The target is Prp, a ribosomal processing cysteine protease from Treponema. Its site for this nanobody spans a helix face and the neighboring strand.

Target sequence: MTVVYLSRSRNGQFRSCRAEGHSGYAPSGSDIVCAAVTVLLRTTLQVLSESFGSAVKTDITSRGNLAFRVDDFAGGKSCRLIYAADFLRSGLTALQNEYPDCVTMREQIED

Starting nanobody: EVQLVESGGGLVQAGGSLRLSCVASGIGATLLLAAWYRQPPGNERDWVATISDDRTEYADSVKGRFTVSRDNAKNTLYLQMNSLEPEDTATYYCWDFVYNIWGQGTLVTVSS

Structure prediction before any mutation:
């Protein structure tokens, strides 16, 4: 079971994402579901990194728990944060609906 | 296109030290989440160390002897290797999680 925590602002802007329960990403879950979660997270991180540079911060534990966040951003890039959050949420929702035993998304509002 | 190039490998005596470098280049190149791996002769590629913004992590076999660091201004990842042992002989690779790309590797040979 992989649990993905997605945090957004009240306006829907991406704030942070944290994935847990996926030690090594493969052994206990479906290879298909683990691969799909990995692609969604990697692609989201890539797009955020390209738009926000050093404002994107990452963390990964020895257990393979990936987290990333966007700390600070200047100017009018809020629509990119909204689209990133919407895309990730939609992808995770689809995976959760199709594979409820393998992945669960939990959402939170921050500031 | 993002590319990773490792350097700094060579022949060193047991107990010695080396510093490896990995330079990331190309549009959008960063080392936000990056790692060092090594492949001993005739063996599979083994994880060595990972660096993110909040922490570093090390394989048990290198903990206390190796230090991973990065210089964001130069898009460069470093591996400081101290107290080298013959078992550290391997080709060392830099890996970027975001782009899922590898460098071509740099050979480290530790003689007894």

Numbering runs sequentially along each chain, without an antibody scheme, and all changes are in the nanobody. The structures and binding effects are model predictions, so experiments might show something different.

## Mutant 1

What does L32V/D53Q/D54N/Y99W do to the starting design? Nanobody Leu32, Asp53 and Asp54 hydrogen-bond to target Thr58, Asp54 also forms a salt bridge with target Arg69, and Tyr99 rests on target Gln46.

Prediction: The combination is computed to be very unfavorable, and no reliable binding pose emerges. Asparagine cannot keep the salt bridge, but no single change can be blamed.

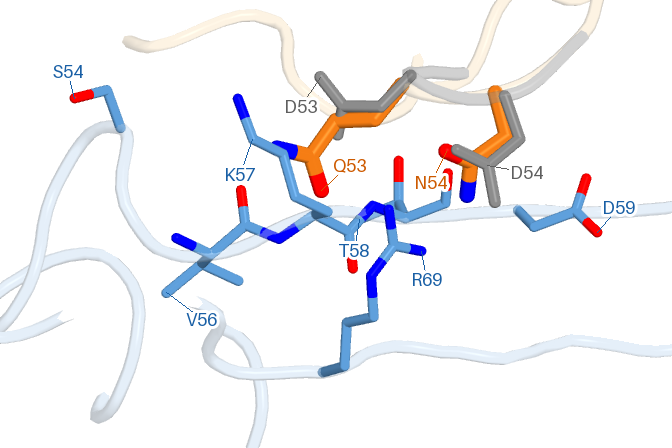
D53Q/D54N is overlaid on the lead's pose near target Thr58 and Arg69, with old side chains gray, new ones orange and target residues blue. These views use one predicted model apiece and draw its polar contacts as dashes; the text counts only contacts that most of the models share.

## Mutant 2

How does L32Q/D53Q/R55I/E57Y fare? Besides the two Thr58 partners, it replaces nanobody Arg55, which pairs with target Asp59, and Glu57, which lies against target Thr61 and Ser62.

Prediction: It is expected to hurt badly, leaving the placement uncertain. Trading arginine for isoleucine removes a complementary charge, which may contribute.

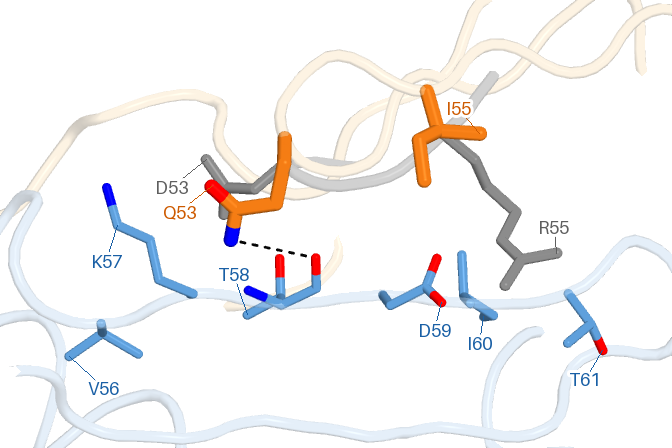
D53Q/R55I is shown with target Thr58, Asp59 and Thr61.

## Mutant 3

What follows from L32S/T50F/F97L/N100F? Nanobody Leu32 bonds to target Thr58, and Thr50 grazes target Ile60. Phe97 contacts target Arg42, Leu45 and Leu66, while Asn100 also meets Arg42.

Prediction: The result is computed to be strongly unfavorable, with no dependable pose. Rings at positions 50 and 100 might crowd their surroundings.

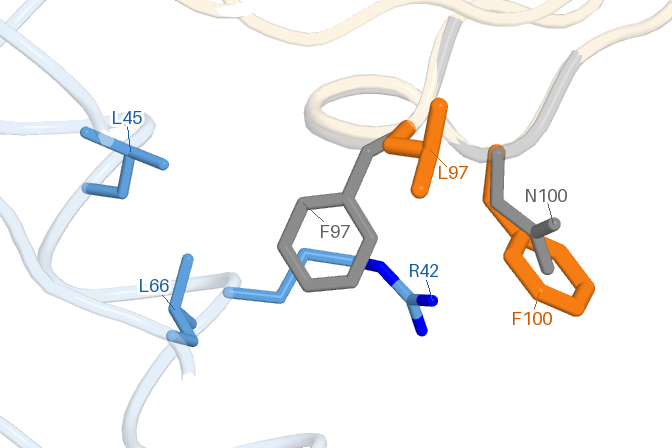
F97L/N100F is overlaid on the lead's pose beside target Arg42, Leu45 and Leu66.

## Mutant 4

Does T30N/L33I/D53Y help or hurt? Nanobody Thr30 brushes target Ser49, Leu33 sits against target Ile60, and Asp53 lies along target Lys57 and Thr58.

Prediction: These changes are expected to hurt greatly, and the complex cannot be placed with confidence. Tyrosine may be too bulky for a position so close to the target backbone.

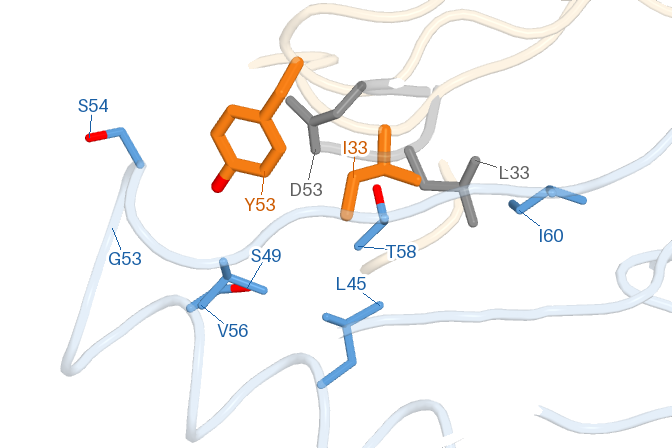
L33I/D53Y appears with target Thr58 and Ile60.

## Mutant 5

What about S52Y/D53S/Y99N? Nanobody Ser52 nestles against target Thr58 and Asp59, Asp53 hydrogen-bonds to Thr58, and Tyr99 covers target Gln46.

Prediction: This set is computed to be highly unfavorable and yields no trustworthy pose. A large ring replacing Ser52 could push the loop off the strand, though that change is not isolated.

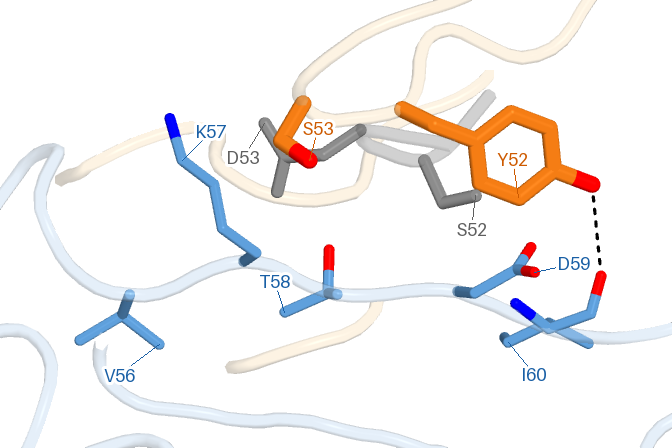
S52Y/D53S is drawn along the target strand from Val56 to Ile60.

## Mutant 6

How does L32H/D53N/R55Y/Y99H compare with the current lead? Nanobody Leu32 and Asp53 engage target Thr58, Arg55 pairs with target Asp59, and Tyr99 touches target Gln46.

Prediction: It is expected to hurt severely, with the binding geometry unresolved. As in mutant 2, the charge facing Asp59 disappears, but other changes confound the comparison.

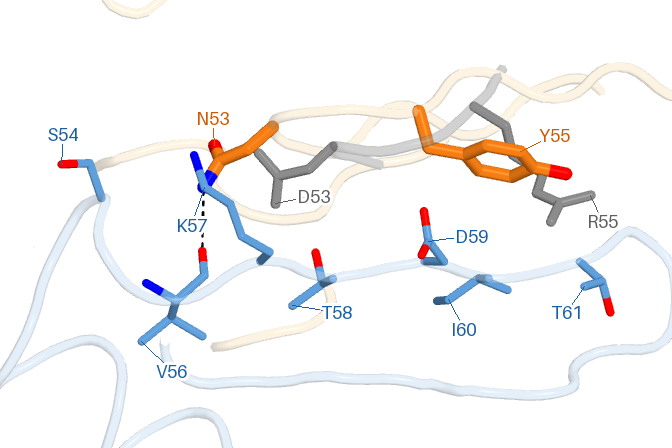
D53N/R55Y is shown beside target Thr58, Asp59 and Thr61.

## Mutant 7

What is the effect of S52G/D54G/E57D? Nanobody Ser52 and Asp54 contact target Thr58 and Asp59, Asp54 pairs with target Arg69, and Glu57 meets target Thr61 and Ser62.

Prediction: The effect is computed to be very unfavorable, without a credible pose. The glycines may loosen CDR2, and one removes the charge facing Arg69.

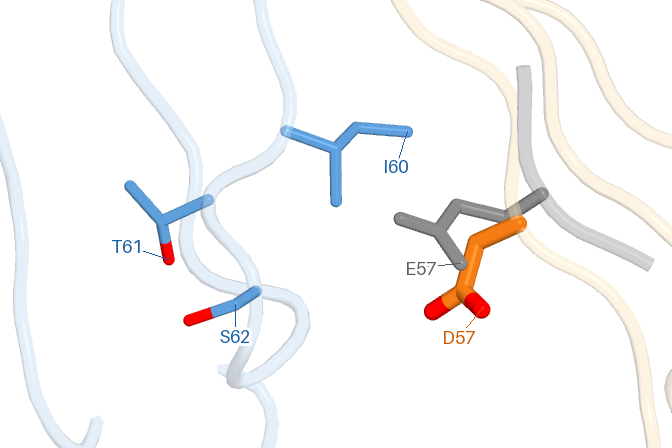
E57D is pictured with target Ile60, Thr61 and Ser62.

## Mutant 8

What does V98Y do? Nanobody Val98 sits against Leu45 and Gln46 on the target helix.

Prediction: This change alone is expected to hurt greatly, and no convincing pose remains. The likely reason is that a compact valine fits against the helix where a tyrosine ring has no room.

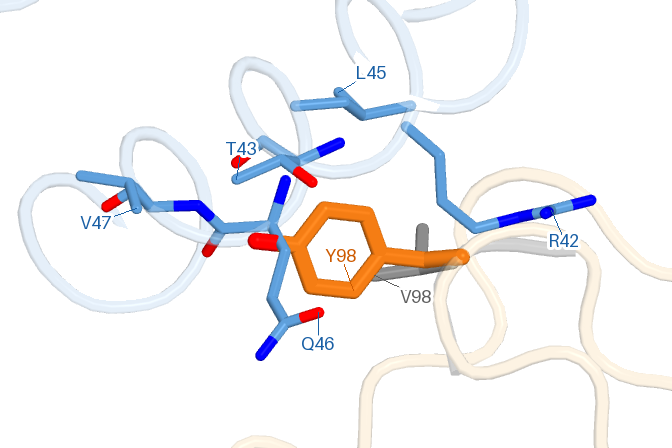
V98Y is overlaid on the lead's pose near target Arg42, Leu45 and Gln46.

## Mutant 9

How does G28F/L33I/D54E fare? Nanobody Gly28 has no steady contact, and Leu33 touches target Ile60. Asp54 pairs with target Arg69 but also lies near the negatively charged target Asp59.

Prediction: The combination is computed to be favorable and becomes the current lead. Phe28 reaches target Glu50, and Ile33 meets Thr58 as well as Ile60. Glu54 keeps the salt bridge and its backbone bond to Thr58, while the close approach of like charges disappears. Added packing and reduced repulsion could both contribute.

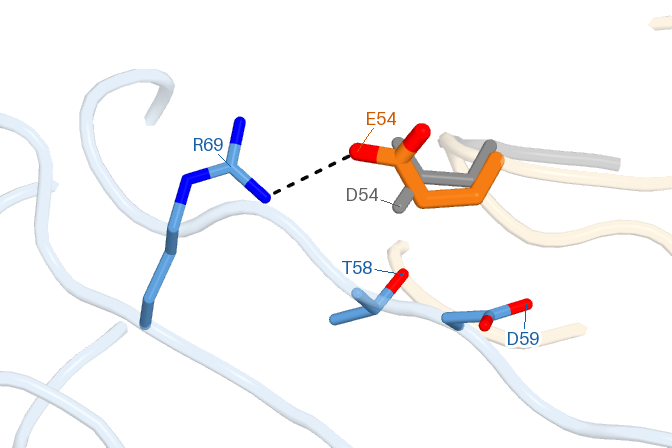
D54E is shown with target Thr58, Asp59 and Arg69.

## Mutant 10

What happens with E57N? Nanobody Glu57 rests against target Thr61 and Ser62 without hydrogen-bonding to them.

Prediction: It is expected to help, and this mutant takes over as the current lead. Asn57 hydrogen-bonds to target Tyr25 and to the backbone of Ile60 and Ser62. An amide can both donate and accept hydrogen bonds, which probably suits this exposed backbone better than a carboxylate.

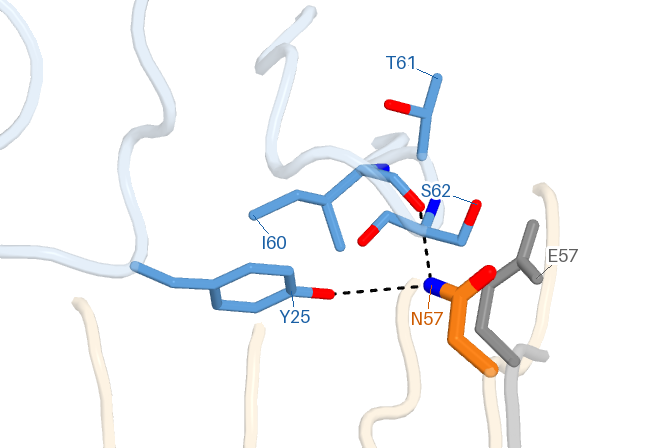
E57N appears among target Tyr25, Ile60, Thr61 and Ser62.

## Mutant 11

Does I33V matter? In the current lead, nanobody Ile33 leans on target Thr58.

Prediction: The change is computed to be about neutral and is not kept. Val33 touches target Thr58 and Ile60, and nanobody Ser52 gains contact with Ile60. Either branched hydrophobic side chain seems sufficient.

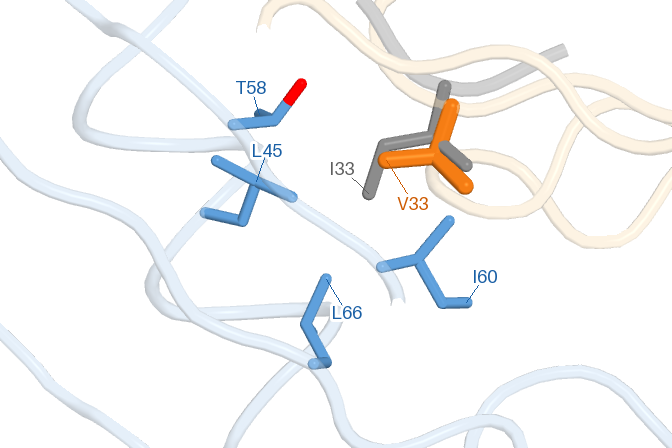
I33V is drawn with target Leu45, Thr58, Ile60 and Leu66.

## Mutant 12

What does D53S do by itself? Nanobody Asp53 contacts target Lys57 and hydrogen-bonds to Thr58 through both backbone and side chain.

Prediction: It is expected to make little difference, so Asp53 stays. Serine preserves those interactions, although nanobody Asn57 loses its bond to target Ser62. The negative charge appears dispensable, which shifts suspicion in mutant 5 toward S52Y or Y99N.

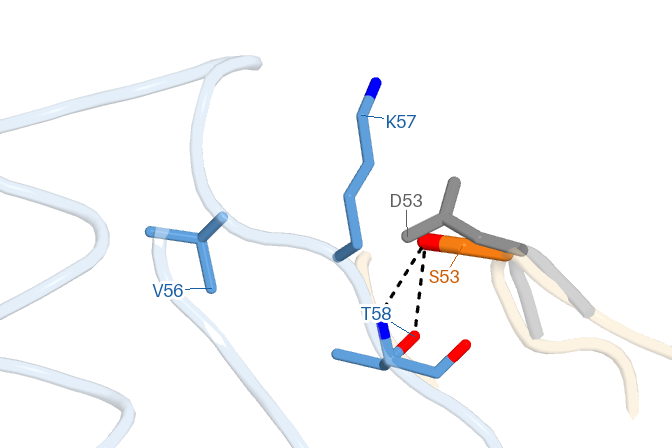
D53S is shown against target Val56, Lys57 and Thr58.

## Mutant 13

How does F97Y/Y99F/N100I fare? Nanobody Phe97 contacts target Arg42, Leu45 and Leu66, and its backbone bonds to Arg42. Tyr99 touches target Gln46 and now hydrogen-bonds to Glu50, while Asn100 meets Arg42.

Prediction: The trio is computed to be strongly unfavorable. Tyr97 lies against target Tyr25, Arg42 and Ile60 without the backbone bond. Phe99 and Ile100 keep their packing partners, but the Glu50 bond vanishes, as does nanobody Asn57's bond to Tyr25. A shift in CDR3 may be responsible.

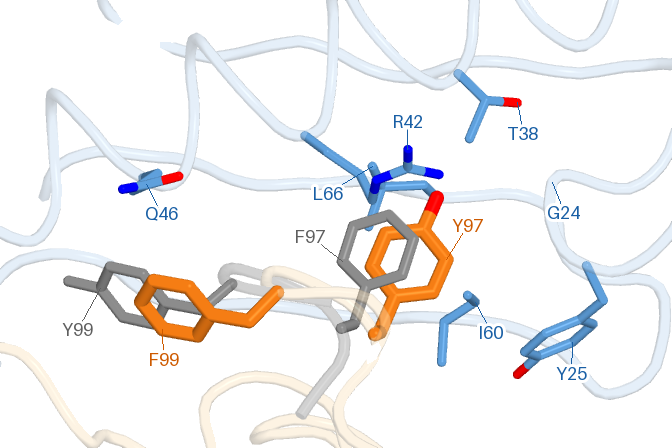
F97Y/Y99F is pictured with target Tyr25, Arg42, Gln46 and Ile60.

## Mutant 14

What follows from F28Y/F97L/Y99F? Nanobody Phe28 and Tyr99 both engage target Glu50, and Phe97 spans target Arg42, Leu45 and Leu66.

Prediction: These changes are expected to hurt. Tyr28 still touches Glu50, but Phe99 cannot hydrogen-bond to it, and nanobody Asn57 loses its bond to target Tyr25. Leu97 keeps the Arg42 bond and meets Tyr25 instead of the leucines. It may fill this space less well than a ring.

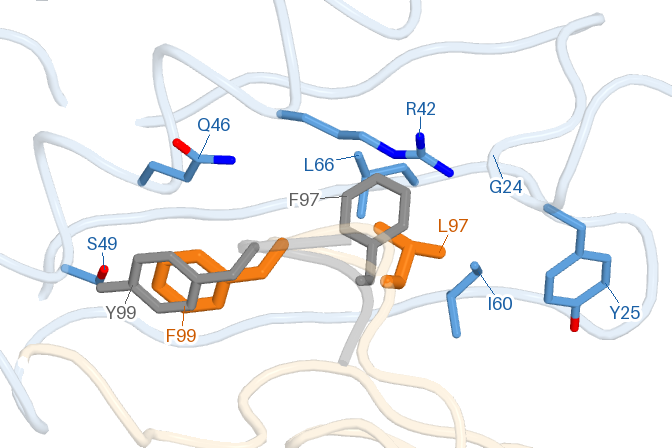
F97L/Y99F appears with target Tyr25, Arg42, Gln46 and Leu66.

## Mutant 15

What is the effect of L32S? Nanobody Leu32 touches target Ser49, and its backbone hydrogen-bonds to target Thr58.

Prediction: It is computed to be essentially neutral, and Leu32 remains. Ser32 keeps the backbone bond but loses Ser49, suggesting that the main chain matters most here. Nanobody Asn57's bond to target Tyr25 also goes, so that loss probably does not explain mutants 13 and 14.

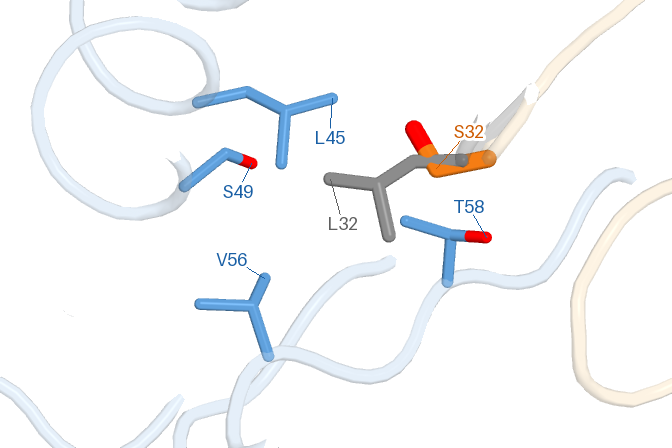
L32S is shown near target Leu45, Ser49 and Thr58.

## Mutant 16

Does T30R/F97Y/Y99R/N100A help or hurt? Nanobody Thr30 now has no steady contact. Phe97 and Asn100 meet target Arg42, Phe97 also reaches target Leu45 and Leu66, and Tyr99 engages target Gln46 and Glu50.

Prediction: The set is expected to help and becomes the current lead. Tyr97 contacts Arg42 and target Ile60, keeping the Arg42 backbone bond that mutant 13 lost. Arg30 only skims target Ser49 and Gly53, Arg99 skims Gln46, and Ala100 skims Arg42. These light contacts do not explain the gain, but neither Tyr97 nor losing the Glu50 bond is necessarily harmful.

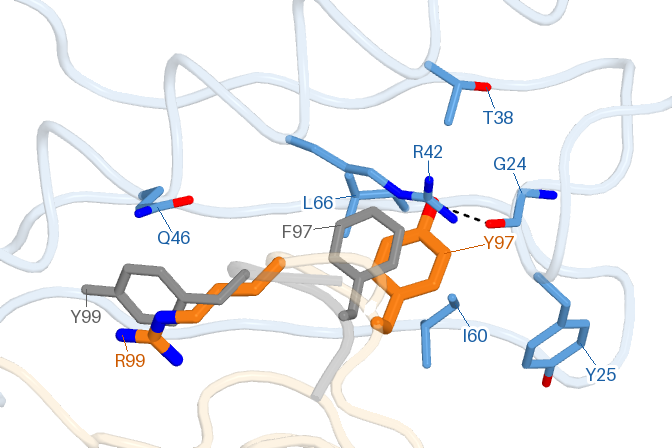
F97Y/Y99R is drawn with target Arg42, Gln46 and Ile60.

## Mutant 17

What about I33T/T50F/S52R/D53Q? Nanobody Ile33 and Ser52 contact target Thr58 and Ile60, the serine through a hydrogen bond to Ile60's backbone. Thr50 grazes Ile60, and Asp53 bonds to Thr58.

Prediction: The outcome is computed to be very unfavorable, with no reliable placement. Enlarging positions 50, 52 and 53 together may crowd the strand, while threonine makes position 33 less hydrophobic.

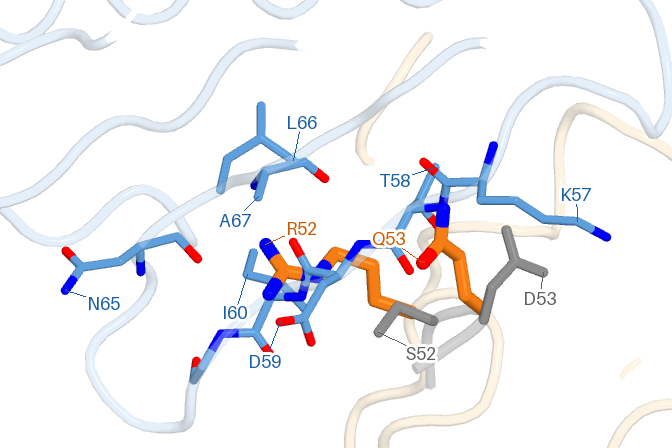
S52R/D53Q is overlaid on the lead's pose along target Lys57 to Thr61.

## The resulting design

Mutant 16 is the best overall, carrying G28F/T30R/L33I/D54E/E57N/F97Y/Y99R/N100A. It is computed to be far more favorable than the start, with moderate confidence in the interface.

Final nanobody: EVQLVESGGGLVQAGGSLRLSCVASGIFARLLIAAWYRQPPGNERDWVATISDERTNYADSVKGRFTVSRDNAKNTLYLQMNSLEPEDTATYYCWDYVRAIWGQGTLVTVSS

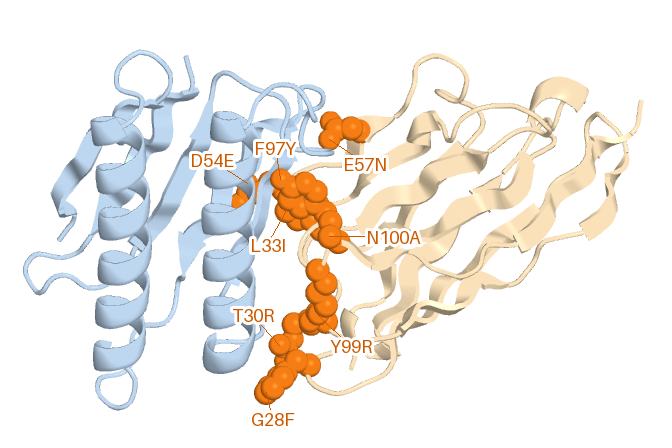
The whole complex shows the target in pale blue and the nanobody in pale orange, with changed side chains as orange spheres.

## What the target wants

Along the target strand, the predictions favor backbone hydrogen bonds from nanobody positions 32, 53 and 54 to Thr58. Small polar residues suit positions 52 and 53, and isoleucine or valine suits 33. The best design pairs Glu54 with target Arg69 and Arg55 with target Asp59, while asparagine at 57 bonds to the target backbone.

At the helix, they favor compact Val98 and an aromatic residue at 97 whose backbone bonds to target Arg42. Phe28 adds contact with target Glu50, though its own benefit is not isolated.

The clearest thing to avoid is tyrosine at 98. Bulk at 50, 52 or 53 and loss of charge at 54 or 55 also look risky, although they appear only in combined changes.